# Design review: a minibinder against bone marrow proteoglycan

The target was the C-type lectin domain of mouse bone marrow proteoglycan.

Target sequence: SVCRRCYRGTLASIHSFSVNFGIQSAVRGINQGQVWIGGRIKGWGRCKRFRWVDGSSWNFAYWAAGQPCPGGGRCVTLCTQGGHWRLSHCVKRRPFICSY

Starting binder sequence: MSLDDADFEGIIFEDKNGKPIGALLINKNGDIIGFFAAPPDPELEEMFEEFFKLSKEERLKLAKRKEKRFRYKHFEKFN

Folding the sequences together gives this model.
């Protein structure tokens, strides 16, 4: 499987619409698809929960319609065109955003 | 990144052919707060390291220029 490794920092966490939009705006000229952010599903069954890989609080989400979709994967993407989030299988190769 | 502060800009980095391959995210104070990579690239990382060496003031000067795009081996023209 392909691992998303930041050479510095960790995959970004997002805690507000303004930051979500700022990321969209900053990378829109480069990419108009799904990019990895640091959201993950952890645990199983009734113990499933969302976490940010940087350890910050899961206090904001901006899911696309129909998301998070059961069976859609355990990793979170941001779609740069609309800014909305989707689940995707973590092995998929995609662009990614890291923060410090 | 502050939860209350989304005032940052991207500086775009290109490969030798002019294809955008990444960006540094720089806040209003000149701090590098993150980056975007598509795909991971040692040349991109090399260019990022040159930006980490700059002062906050130098980064802000570059972020305010009309031309915010840098190609591999052209980053020595930061002045």
């Amino acid at each position: 499987s392909v691992c998303r490794r930041c050479y510095r920092g960790t995959l970004a966490s997002i805690h507000s619409f303004s930051v979500n939009f700022g990321i969209q705006s900053a990378v829109r000229g480069i990419n108009q698809g799904q990019v990895w952010i640091g959201g993950r599903i952890k645990g199983w069954g009734r113990c499933k929960r969302f976490r940010w890989v940087d350890g910050s609080s899961w206090n904001f989400a901006y899911w696309a319609a129909g998301q998070p979709c059961p069976g859609g994967g355990r990793c979170v993407t941001l779609c740069t065109q609309g800014g909305h989030w989707r689940l995707s299988h973590c092995v998929k190769r995609r662009p990614f955003i890291c923060s410090y | 990144m502050s939860l209350d502060d989304a005032d940052f800009e991207g500086i775009i980095f290109e490969d030798k052919n002019g294809k955008p391959i990444g960006a540094l995210l720089i806040n209003k104070n000149g701090d590098i707060i993150g980056f975007f990579a598509a795909p991971p690239d040692p040349e991109l990382e090399e260019m990022f390291e040159e930006f980490f060496k700059l002062s906050k003031e130098e980064r802000l000067k570059l972020a305010k220029r009309k031309e915010k795009r840098f190609r591999y081996k052209h980053f020595e023209k930061f002045n």

All structures and binding outcomes here were computed, and none was tested experimentally.

## The first and third binder strands

Binding under F8->Y was predicted to be impaired. On the binder's first strand, F8 lay against target helix residues G22 and I23, whereas tyrosine met G22 and A26. Binder F35 and A38 also lost target F96 and P95, respectively. This nonpolar patch may have accommodated a hydroxyl poorly.

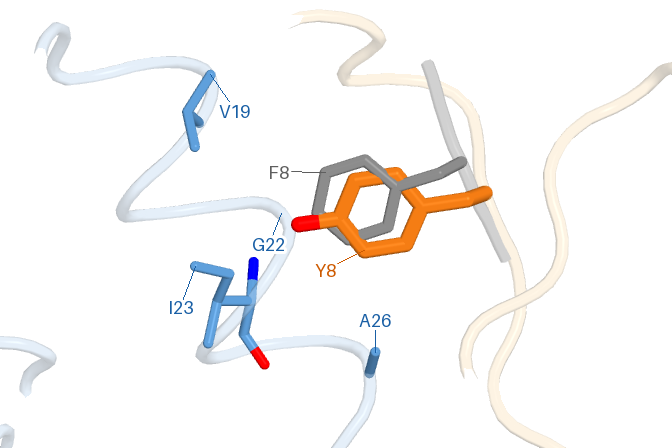
F8->Y near target V19, G22, I23 and A26, with the old side chain gray, the new one orange and target residues blue. These views use one predicted model apiece and draw its polar contacts as dashes; some don't hold up in repeat predictions, and the text doesn't count them.

Judged against the incumbent, still the starting design, F35->W diminished modeled binding. This third-strand position kept its backbone hydrogen bond with target C98. Tryptophan reached target C6 and bonded to the R8 backbone but gave up packing against R8 and Y100, suggesting that the larger ring fitted less well.

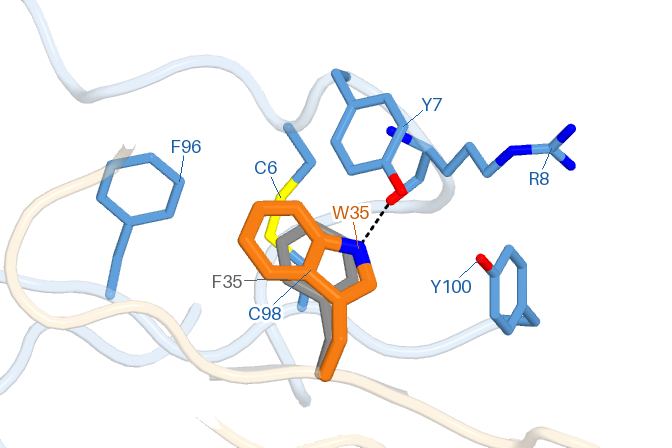
F35->W among target C6, Y7, R8, F96, C98 and Y100.

## The binder's loops and first helix

With S2->T and D5->F, binding was expected to be compromised. In the binder's N-terminal loop, S2 had no stable partner and D5 only grazed target V19. The candidate could not be placed reliably on the target, leaving the cause unclear.

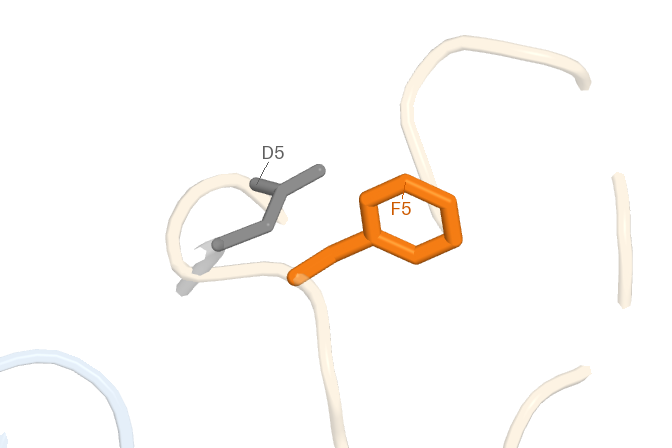
D5->F, with no target residue near enough to draw.

For A6->L, A38->L and E45->S together, the prediction was a setback. In the binder's loops, L6 kept target S18 but lost V19, while L38 retained target P95. In its first helix, the short S45 lost glutamate's contact with target Y7. New contacts, including binder P39 with target R94 and F96, apparently did not compensate.

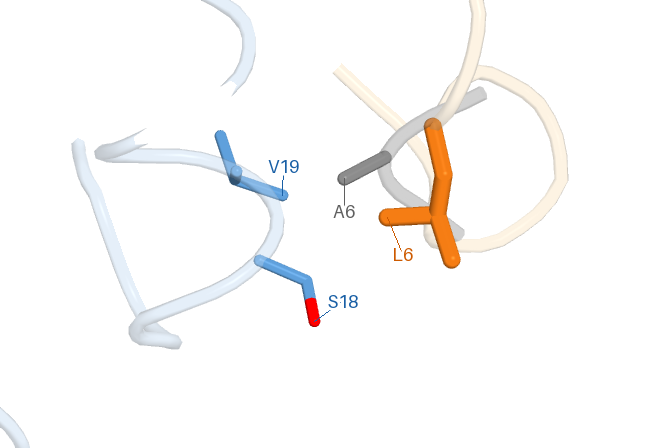
A6->L beside target S18 and V19.

The combination of D5->S, A6->D and L24->F was predicted to impair binding. Binder position 5 still skimmed target V19, and position 24, on the second strand, remained unengaged. Binder D6 kept target S18 but lost V19, and binder A38 lost target P95. A charge beside valine may have been unfavorable, though no substitution was isolated.

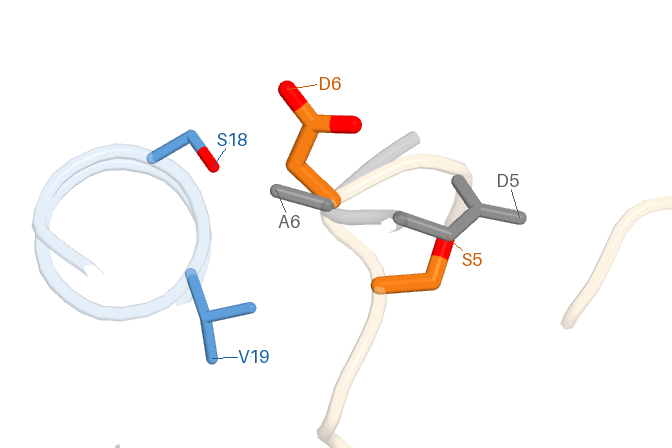
A6->D and D5->S beside target S18 and V19.

Under M1->Y and F52->Y, interaction was expected to be disfavored. Binder position 1 had no steady contact either way. On the first helix, F52 had rested against target R8 and Y100, and tyrosine exchanged that packing for a hydrogen bond to Y100. Either substitution could have been responsible, and the starting design remained the incumbent.

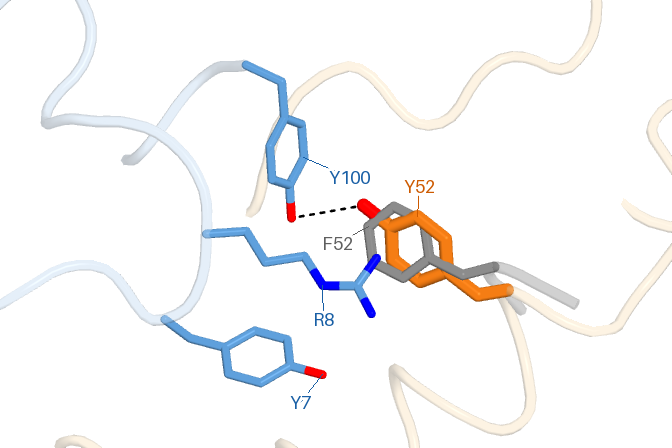
F52->Y near target Y7, R8 and Y100.

## The paired strand and its flanks

Predicted binding under P39->S was greatly improved, making this candidate the incumbent. In the loop after the binder's third strand, proline had no steady partner, and serine only brushed target F96. Binder F36 gained target I97, while binder A38 lost target P95. These small shifts hardly explained the gain, although removing proline's backbone constraint may have let the strand settle better.

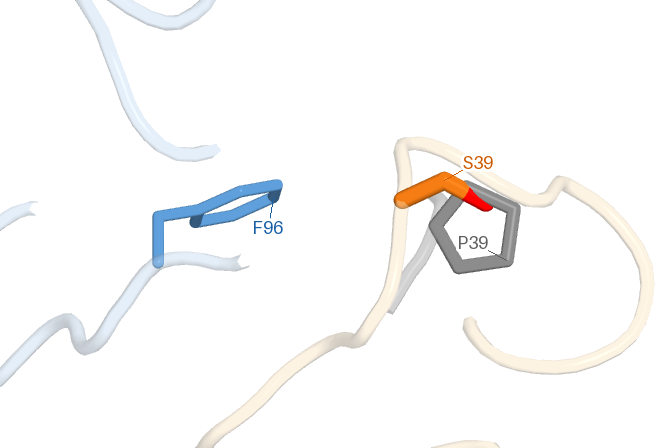
P39->S beside target F96.

Relative to that incumbent, I33->V with F35->Y conferred better computed binding, and both were carried forward. These strand positions kept their backbone bonds to target Y100 and C98, respectively. Tyrosine preserved the ring contacts with target Y7, F96, C98 and Y100 and added a hydrogen bond to the Y7 backbone. Binder E49 also gained a bond to Y7. The hydroxyl plausibly helped, but its effect was not separated from valine's.

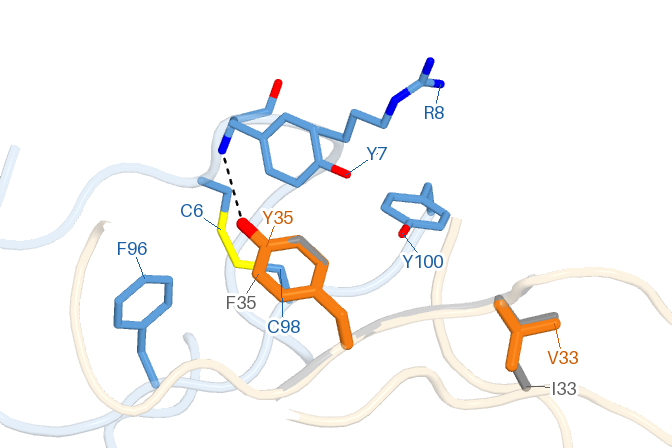
F35->Y and I33->V with target C6, Y7, R8, F96, C98 and Y100.

If S2->F and E49->A were made, binding would be expected to suffer. Binder position 2 merely traded faint contacts with target S13, H15, D54 and S99 for one with Y100. On the binder helix, alanine removed E49's salt bridge to target R8 and hydrogen bond to Y7, the likelier but unproven cause.

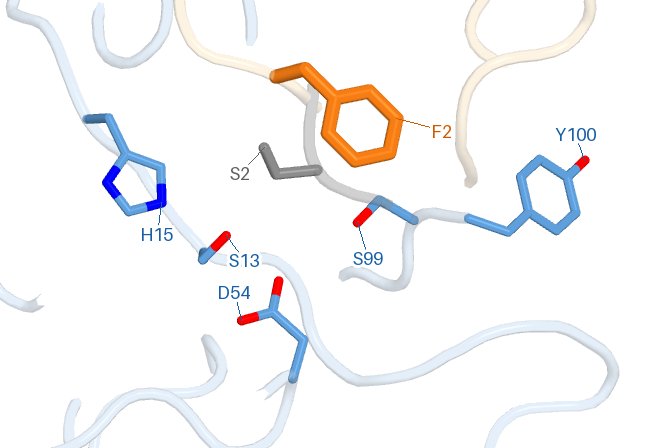
S2->F near target S13, H15, D54, S99 and Y100.

The forecast for Y35->I was a major setback. Isoleucine retained packing and backbone pairing with target C98 but lost Y7, F96 and Y100. Binder M1 and F36 also lost target S99 and I97, respectively. A short, branched side chain seemed unable to cover the aromatic surface that a flat ring had spanned.

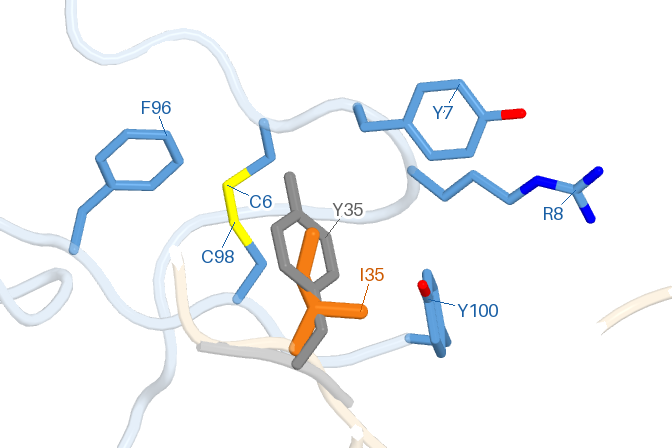
Y35->I among target C6, Y7, R8, F96, C98 and Y100.

G34->D was predicted to impair binding severely. The binder's glycine sat between backbone-paired strand positions, lightly touching target C98, S99 and Y100. No dependable arrangement emerged for the candidate, perhaps because there was little room for a side chain, especially a charged one.

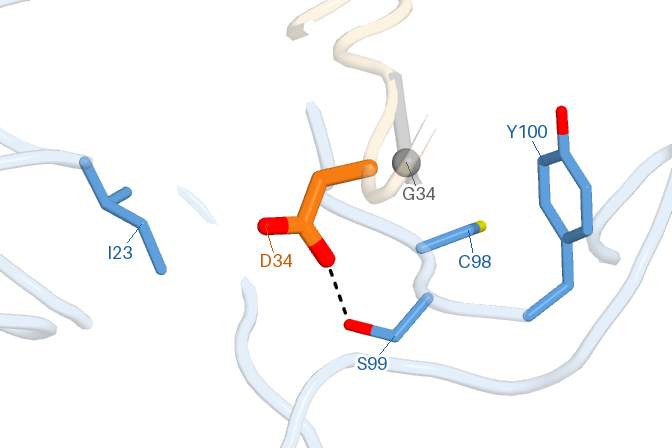
G34->D near target I23, C98, S99 and Y100.

With A6->S, A37->L and E45->M, interaction was predicted to be strongly disfavored. Binder A6 had contacted target S18 and V19, binder A37 had lain against target F96 and paired with its backbone, and binder E45 had met target Y7. The new complex was too uncertain to show which site suffered.

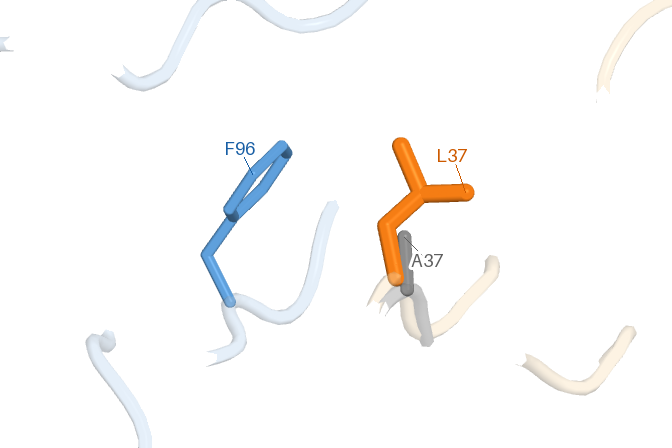
A37->L beside target F96.

Modeled binding under D7->E, V33->I and Y35->G was impaired. Binder loop position 7 stayed unengaged, and both strand positions kept their backbone bonds. Glycine, however, surrendered all of the ring's contacts with target Y7, F96, C98 and Y100, a plausible cost. Binder P40 gained target C3 and binder F52 gained target Y7, but why this candidate lost less than Y35->I was not established.

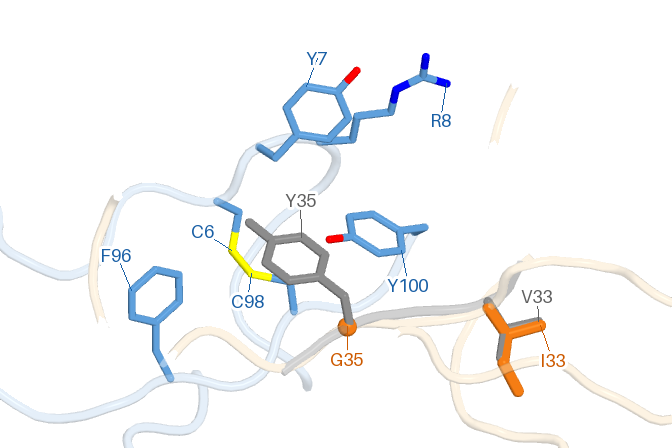
Y35->G and V33->I with target C6, Y7, R8, F96, C98 and Y100.

Compared with the incumbent, G34->P with A37->W sharply diminished predicted binding. These small binder residues had sat by target C98 to Y100 and by F96, respectively, and their replacements yielded no trustworthy placement. Proline could have distorted the paired strand, or tryptophan could have crowded it.

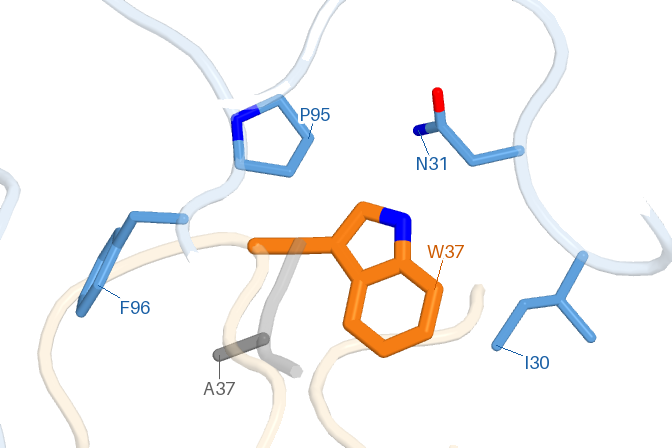
A37->W near target I30, N31, P95 and F96.

## Around target Y100 and F96

With F52->Y alone, binding was expected to be about the same, so the substitution was not adopted. This time the binder's tyrosine kept its packing against target R8 and Y100 while hydrogen bonding to Y100. The bond may only have repaid the cost of taking a hydroxyl out of water. This cast suspicion on M1->Y in the earlier pair, although the incumbent had since changed.

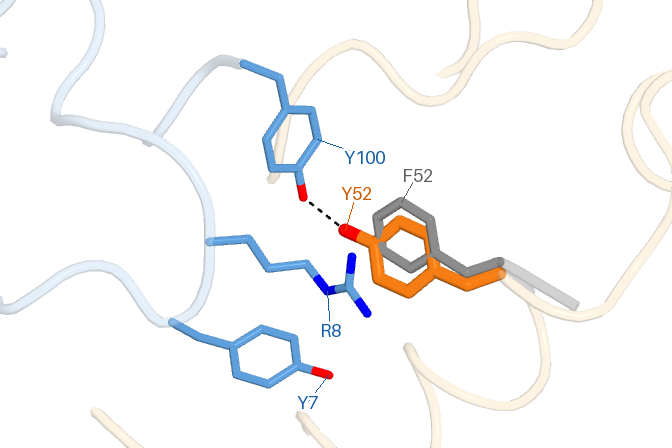
F52->Y beside target Y7, R8 and Y100.

A37->K amounted to a large computed setback. Lysine preserved the backbone bond and packing with target F96, but binder Y35 and P40 both lost that residue, and binder M1 lost its backbone bond to target S99. The long, charged side chain may have disturbed its neighbors' fit around the nonpolar ring.

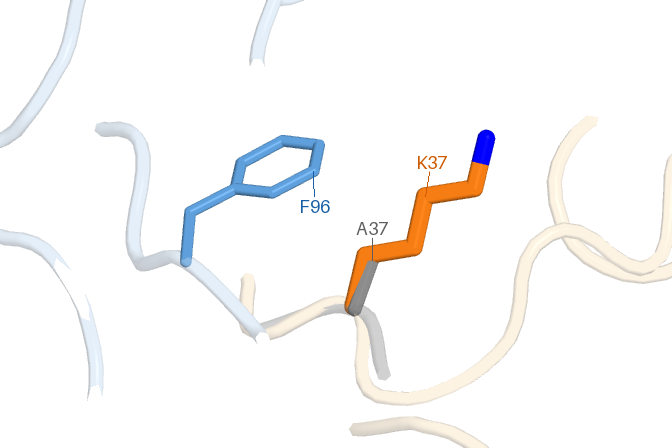
A37->K beside target F96.

Together, D4->N, Y35->H and A38->M were predicted to improve binding, and all were retained. Where binder D4 had only grazed target V19, the neutral N4 nestled against H15 and V19 and bonded to the S13 and H15 backbones; unlike aspartate, its side chain can donate hydrogen bonds. Binder H35 kept a ring against target Y7, C98 and Y100, losing F96 and the Y7 backbone bond but gaining a hydrogen bond to Y100. Binder A38 had scarcely reached target R94 and P95, whereas the longer methionine lay against I30, N31 and P95. Binder M1 and A6 lost target S99 and S18, respectively. No single substitution could be credited.

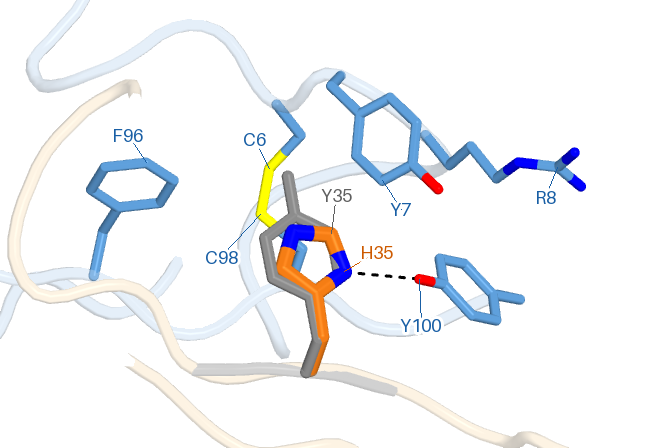
Y35->H among target C6, Y7, R8, F96, C98 and Y100.

## The interface as a whole

The best design carried D4->N, I33->V, F35->H, A38->M and P39->S. Its predicted binding was far better than the starting design's, and its interface was modeled with confidence.

Final binder sequence: MSLNDADFEGIIFEDKNGKPIGALLINKNGDIVGHFAMSPDPELEEMFEEFFKLSKEERLKLAKRKEKRFRYKHFEKFN

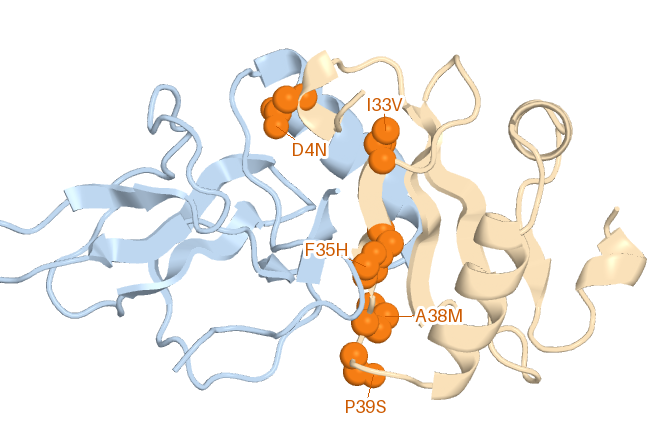
The final complex, with the target pale blue, the binder pale orange and side chains that differ from the start as orange spheres.

The predictions favored a binder strand whose positions 33, 35 and 37 paired with the backbones of target Y100, C98 and F96. Binder position 35 did best with a single aromatic ring, with tyrosine and histidine each appearing in an improved combination. Glycine at 34 and alanine at 37 were best left small, and serine was much preferred to proline at 39.

Around that strand, the favored models kept nonpolar binder F8, I12, P20 and F36 against the target's helical surface, and binder E45, F48, E49 and F52 around target Y7 and R8, including the E49 salt bridge. An amide at binder position 4 and methionine at 38 extended the interface, though neither was tested alone. The predictions argued against tyrosine at 8, tryptophan or isoleucine at 35, aspartate at 34 and lysine at 37 and, less directly, against other bulky residues at 37 or removing the acid at 49.